# Side-chain replacements in a minibinder against a DUF4440 protein

The surface covered by the binder consisted mostly of β-strands, with a few adjoining loops, on a DUF4440 domain-containing protein from Alphaproteobacteria. The binder was an 83-residue miniprotein. All structures and effects on binding described here were computed, and none was measured in a laboratory.

Target sequence: MKQDLELIRGLEEELFKPSVRASPEALDRLLADGFVEFGRSGGVYEKAAVIRSLVGDSSEQRDVPAARDFVLRSLADDVVLLTYLSFRVANGREERHTLRSSIWRFIDGRWQMVFHQGTPAGPQT

Starting binder sequence: SEEEEASKVVGIYIVIMKSPEGNIPYFILVRKDGTFVVIDAKGNEREFKSLDEALEYLNKIREENGLEIIEIYELNLKLLDKQ

A model of the two together, with the target as the first chain:
Amino acid sequence: MKQDLELIRGLEEELFKPSVRASPEALDRLLADGFVEFGRSGGVYEKAAVIRSLVGDSSEQRDVPAARDFVLRSLADDVVLLTYLSFRVANGREERHTLRSSIWRFIDGRWQMVFHQGTPAGPQT
Amino acid sequence: SEEEEASKVVGIYIVIMKSPEGNIPYFILVRKDGTFVVIDAKGNEREFKSLDEALEYLNKIREENGLEIIEIYELNLKLLDKQ
């Protein structure tokens, strides 16, 4: 399998799309069965709960997140760490900077996300 | 090769430290050969012979920077292979 920044970044950016975030089938393909997400207050959320939350909030998520500074690091032949800065653009300025970390693993012939965490970075609000 | 097989990652620990600026993730890779690799948020690596040594290294970082560990999570890669 190939560990290519543009490939993994593209998979990560699929999760930004409102159409994907509203689709349990699309989310099921991108998230591994053992997927976990760490919340801001220390909670750990598993795949089913994350999908329910995303689908339930799809009409509330009007802004497509933007991102830059993607870095891919190989952890193993079949495991990569992707880090990046996410934000929204308002009035020509980047707001709500969040440092993101995702781990993707090559499972059953495709890359699937096994871990995600976001940490607010820099000026909040 | 034997080196590639021995260096395969069989487990990952995720250690979250809280700082005034936000949470900072650290990763401990468990390799098949029994070594442990700590990766910080900037991508720096350091290898250890035991989990205890890797955790002590992270505790040093915590102390030196006035941080608090708020989560240690083990990502079990073998469970993720079930499909």

In the starting model, binder F27 lay against target L81, S101, I103 and F115. Binder I16, E71 and Y73 gathered around target F38, while binder E45 and D81 formed salt bridges with target R73 and R105, respectively. Each design was compared with its parent, the best design up to that point. Replacements always refer to the binder.

## Y73L

Y73L, in the fifth strand, left predicted binding essentially unchanged. Tyrosine had rested on target V36 and F38, whereas the smaller leucine only grazed target V36 and F115. The aromatic ring therefore seemed dispensable, but removing it brought no benefit, and the parent stayed.

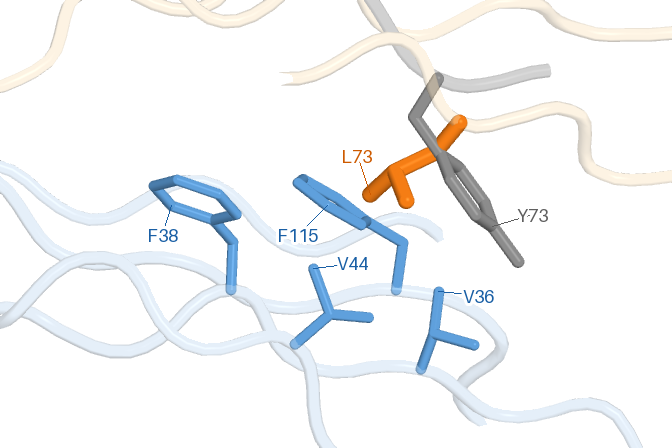
Y73L beside target V36, F38, V44 and F115, with the old side chain in gray, the new one in orange and target residues in blue. In every panel, a dashed line is a polar contact in that particular model; the text goes by what most predictions agree on, which may be fewer bonds.

## I14M and L77I

Together, I14M and L77I were predicted to impair binding. In the parent, I14 in the first strand contacted target F115, and the backbone of loop residue L77 hydrogen-bonded to target R105. The new design could not be placed reliably on the target. Both replacements preserved hydrophobicity while changing shape, and either could have been responsible.

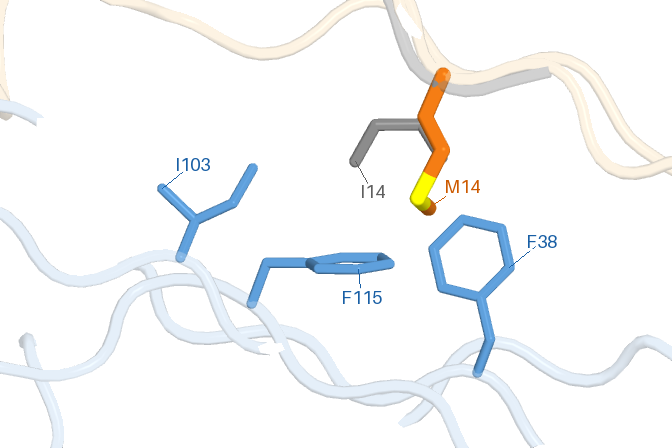
I14M, laid onto the parent's pose, near target F38, I103 and F115.

## I12M and L75F

The pairing of I12M with L75F was disfavored by the calculation. Binder I12, in the first strand, had lightly touched target L75, V79 and I103, while the binder's own L75, in a loop, brushed target I103 and V114. Longer or bulkier side chains might have filled those gaps, but no dependable binding arrangement emerged to show what they did.

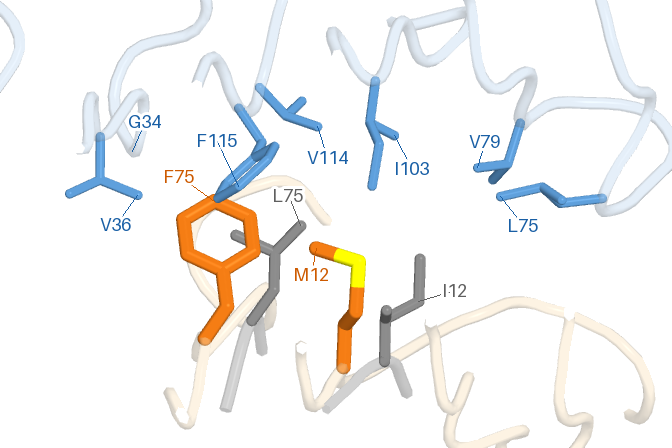
L75F and I12M near target L75, V79, I103, V114 and F115.

## I12F and G43E

I12F combined with G43E was expected to hurt binding. The first put a ring where isoleucine had skimmed target L75, V79 and I103. The second added an acid in the fourth strand, where glycine's backbone hydrogen-bonded to target R73. The binder's placement became uncertain, so neither crowding nor charge could be established as the cause.

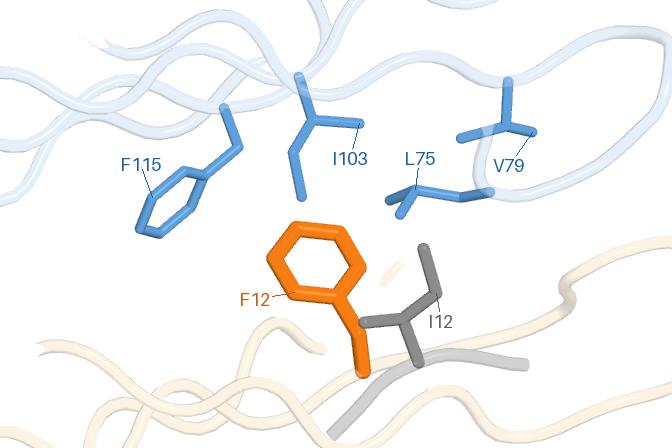
I12F near target L75, V79, I103 and F115.

## E71K and Y73Q

With E71K and Y73Q, both in the fifth strand, the modelled interface deteriorated. Both original residues had leaned on target F38, and tyrosine also on target V36. Reversing a charge while putting an amide beside this nonpolar patch may have suited it poorly, although the complex was too uncertain to confirm that.

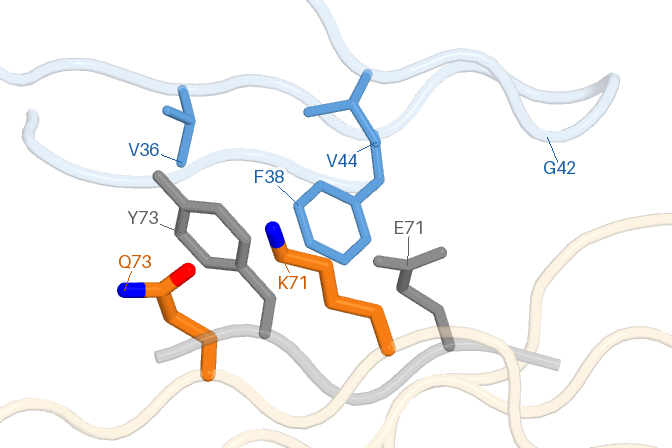
E71K and Y73Q near target V36, F38, G42 and V44.

## E45D

E45D, in the fourth strand, made no appreciable difference to predicted binding. The shorter aspartate kept the salt bridge to target R73 and also nestled against it. Either acid apparently could reach the flexible arginine, and the parent retained glutamate.

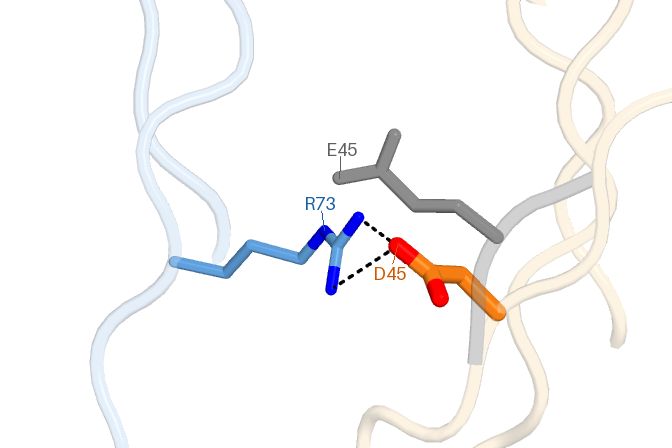
E45D beside target R73.

## P25A and E71G

P25A with E71G was neutral in the calculation. In the second strand, alanine settled against target Q117, where proline had only brushed target S101 and Q117. Glycine gave up the glutamate's contact with target F38, and binder D81 lost its salt bridge to target R105. Gains and losses may have cancelled, and the pair was not kept.

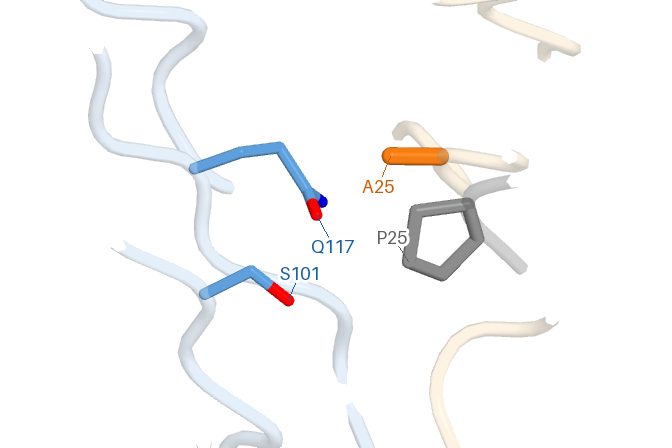
P25A near target S101 and Q117.

## I14L and Y73D

I14L together with Y73D was predicted to impair binding. No trustworthy arrangement replaced the parent's contacts, I14 with target F115 and Y73 with target V36 and F38. Burying aspartate against nonpolar groups is usually costly, which could explain why this design fared worse than Y73L, but the altered branching at binder position 14 could also have contributed.

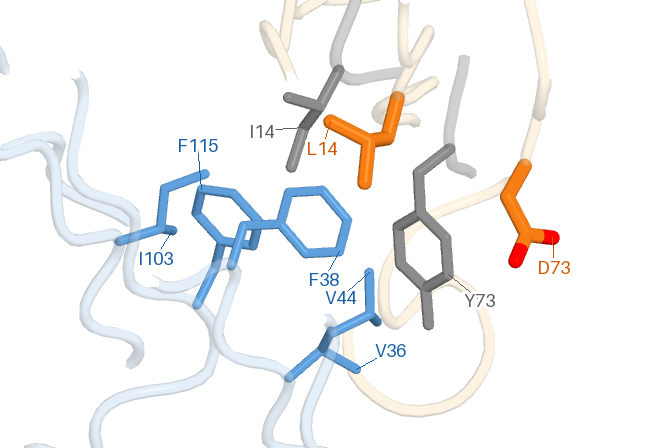
I14L and Y73D near target V36, F38, V44, I103 and F115.

## G43W and D81Q

G43W and D81Q left the modelled interface about as good as before. Tryptophan lay against target R73 and T83, replacing glycine's backbone hydrogen bond, while binder I39 lost contact with target R73. In the terminal loop, neutral glutamine gave up the salt bridge to target R105. Position 43 evidently had room for a large side chain, but the parent remained unchanged.

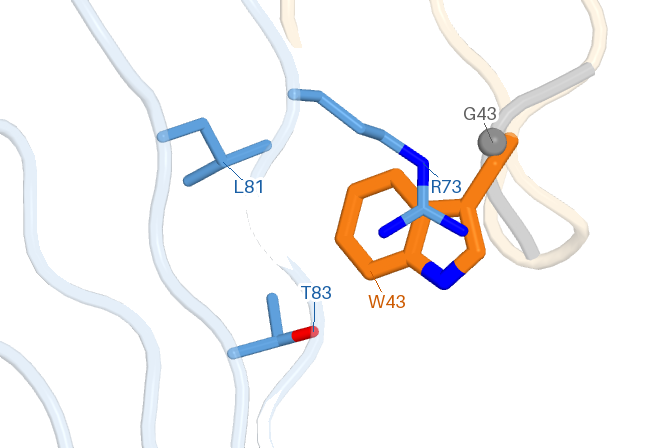
G43W near target R73, L81 and T83.

## V9A and G43Q

V9A with G43Q was predicted to improve binding greatly, and this design became the parent. Valine, in a loop, had rested on target L75 and A76; alanine instead formed a backbone-to-backbone hydrogen bond with target L75, perhaps because its smaller size let the chains approach. Glutamine traded glycine's bond to target R73 for hydrogen bonds to target T83 and the backbone of V71, while lying against both and against target L81. Its length and polar tip seemed well matched to these exposed strands.

Elsewhere, binder K8 met target D77 and binder A41 met target L99. The gain came despite binder R31 approaching the like-charged target R73 and binder D81 losing its salt bridge. The two replacements' contributions could not be separated.

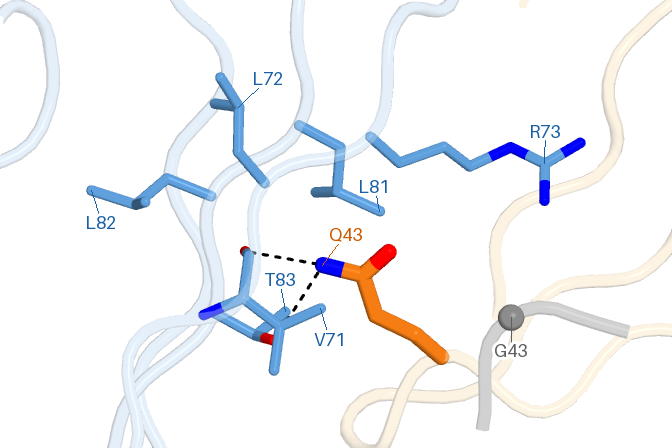
G43Q near target V71, L72, R73, L81 and T83.

## I14F and L75M

The calculation disfavored I14F with L75M. Phenylalanine kept the contact with target F115 and reached target I103, while methionine lay on target V114 instead of I103, where leucine had been. Hydrophobic contact persisted at both positions, so the contacts did not clearly explain the decline.

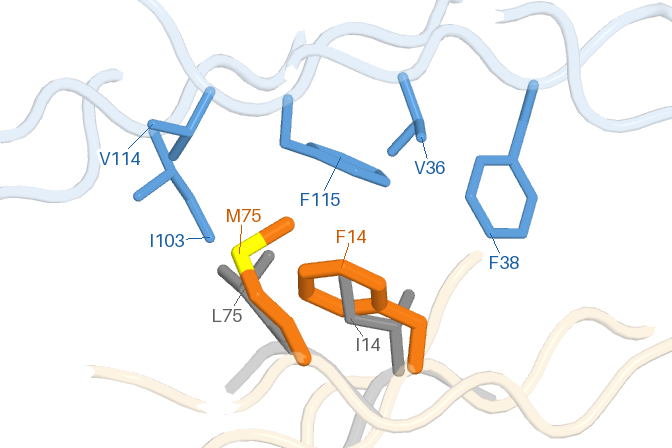
I14F and L75M near target V36, F38, I103, V114 and F115.

## I39W

I39W, in the third strand, was expected to hurt binding severely. Isoleucine had lain against target R73; tryptophan touched target L75 as well, but the whole binder shifted. Binder K8 lost its contact and salt bridge with target D77, and binder A9 lost its backbone bond to target L75. A new contact between binder L77 and target R105 did not compensate. The large ring probably levered the binder out of position.

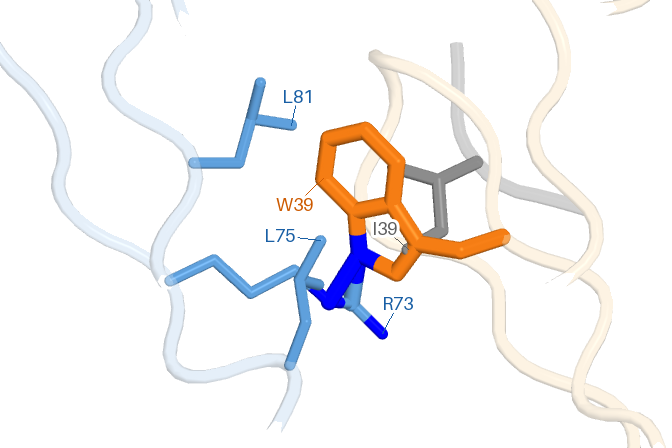
I39W near target R73, L75 and L81.

## I16H and A41I

I16H and A41I were favored by the calculation, and both were carried forward. In the first strand, histidine kept isoleucine's contact with target F38 and extended to target G42. At loop position 41, isoleucine spanned target L99 and T119, where alanine had reached only L99. Binder A9, I14 and K18 also gained contacts with target L75, F38 and S41, respectively. Better filling of available space was a plausible explanation, though neither replacement was tested alone.

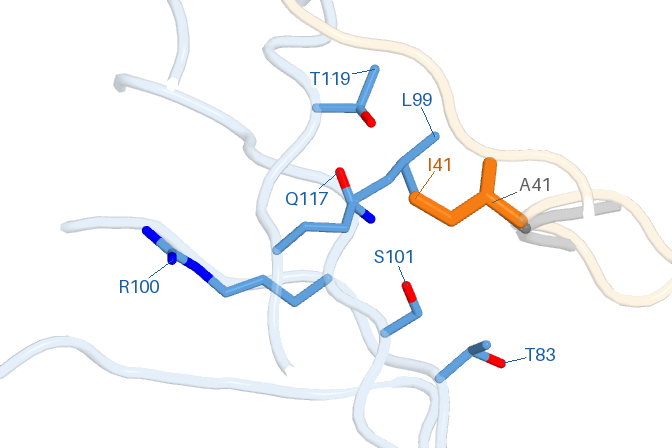
A41I near target T83, L99, S101, Q117 and T119.

## E21N

E21N, in a loop, had little effect on predicted binding and was not retained. Glutamate's backbone had hydrogen-bonded to target R40, whereas asparagine merely grazed target P120. Binder A9 lost its interactions with target L75, and binder H16 its contact with target G42. Why these losses cost so little was unclear.

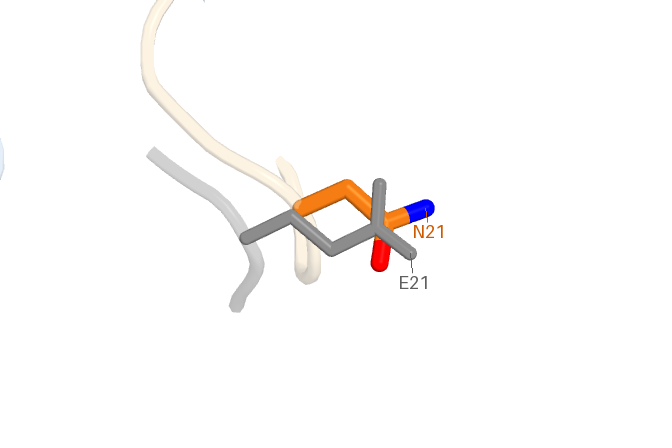
E21N, with no target residue close enough to be drawn.

## L77I and L79N

With L77I and L79N in the terminal loop, the modelled interface improved, giving a new parent. Isoleucine stayed against target V79, although leucine's backbone bond to target R105 was not seen in this model. Asparagine, like the leucine before it, scarcely reached target R105, and a polar group may have suited that peripheral spot.

The new hydrogen bonds lay elsewhere, from binder K18 to the backbone of target S41, replacing a simple contact, and between the backbones of binder N23 and target R40. Any benefit may thus have been indirect. The result also cast suspicion on I14M in the earlier pairing with L77I, although the parent had since changed.

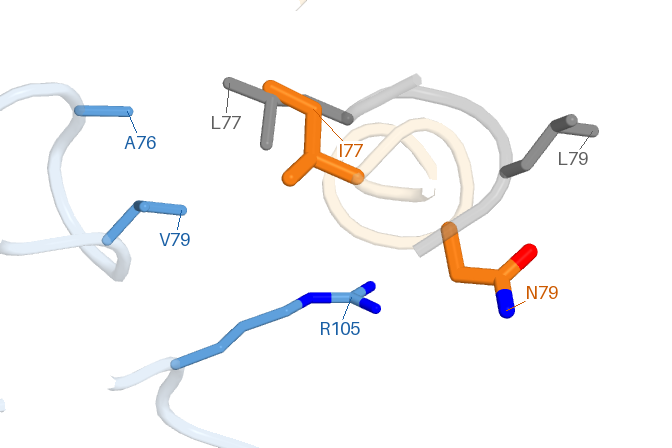
L77I and L79N near target A76, V79 and R105.

## L75N

L75N, in the same loop, was predicted to impair binding sharply. Leucine had sat against target I103 and V114, while asparagine made only glancing contact with target R105 and V114. Binder I41 also lost touch with target T119. An amide probably could not replace leucine's fit against this hydrophobic patch.

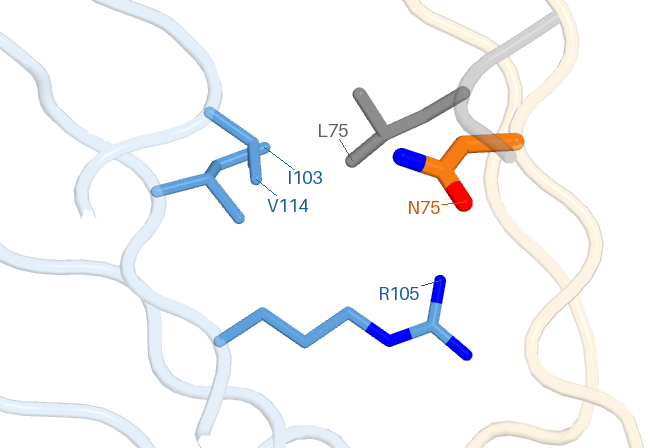
L75N near target I103, R105 and V114.

## P25A

P25A, this time alone, was expected to help binding and passed into the parent. Proline had contacted target F38 and Q117, but alanine kept only Q117, and binder Y73 also left target F38. These losses did not explain the gain. Proline lacks a backbone NH and fits poorly in many strands, so alanine may have relieved strain. Its earlier neutral result could have reflected the accompanying E71G or the different parent.

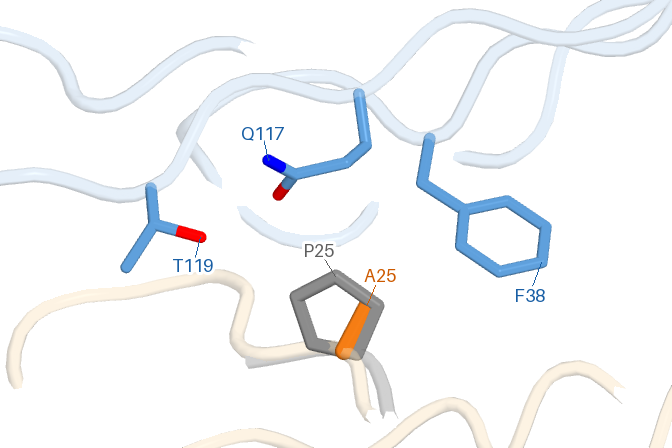
P25A near target F38, Q117 and T119.

## K8V and G22Q

K8V with G22Q was disfavored by the calculation. Valine, in a loop, could not maintain lysine's salt bridge to target D77 and only brushed target L75. In the second strand, glycine had skimmed target R40, S41 and P120, whereas glutamine grazed target T119. Neighboring binder N23 lost its contact with target F38 and its hydrogen bonds to target R40 and Q117. New contacts from binder K18, I24 and A25 did not make up the difference. Either the lost charge or the loss of glycine's flexibility could have mattered.

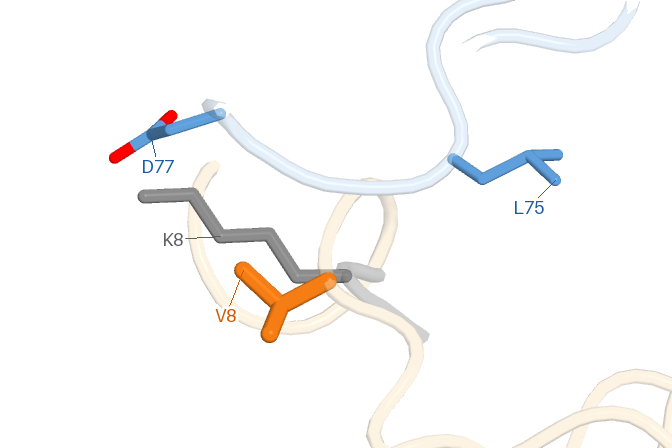
K8V near target L75 and D77.

## The final design

The best design carried V9A, I16H, P25A, A41I, G43Q, L77I and L79N. It was predicted to bind far better than the starting sequence, with a confidently modelled interface.

Final binder sequence: SEEEEASKAVGIYIVHMKSPEGNIAYFILVRKDGTFVVIDIKQNEREFKSLDEALEYLNKIREENGLEIIEIYELNIKNLDKQ

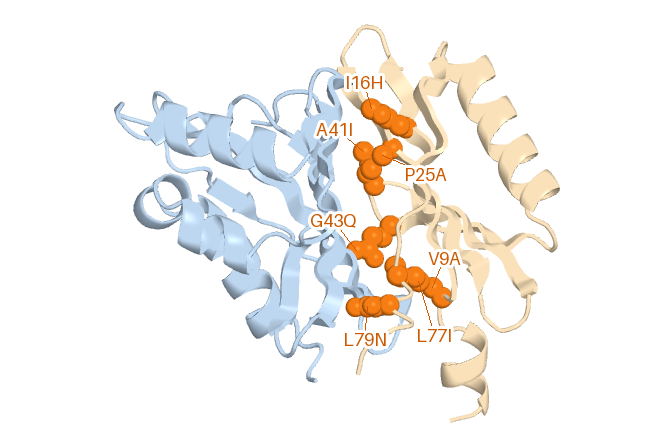
The final complex, with the target in pale blue, the binder in pale orange and side chains that differ from the start as orange spheres.

## What the target wanted from a binder

The predictions favored a hydrophobic center, with binder F27 on target L81, S101, I103 and F115, binder I14 on target F38 and F115, and binder L75 on target I103 and V114. Isoleucine suited binder positions 39, 41 and 77, against target R73, L99 and V79, respectively, while alanine was preferred to proline at position 25.

Around this center, the favored designs made polar contacts. Binder Q43 bonded to target V71 and T83, a small A9 accompanied backbone pairing with target L75, and binder K8 and an acid at position 45 complemented target D77 and R73. Binder H16 lay on target F38, and binder N23 bonded to target R40, Q117, G118 and T119. Some of these residues, including F27 and N23, were never varied, and others changed only in pairs, so their individual importance remained an inference.

The clearest things to avoid were a bulky ring at binder position 39 and a small polar residue at position 75. Every design that altered I12 or I14, or made position 73 an amide or acid, was also disfavored, though always with a second replacement. Overall, the predictions favored side chains that filled gaps while preserving the binder's placement and its surrounding hydrogen bonds.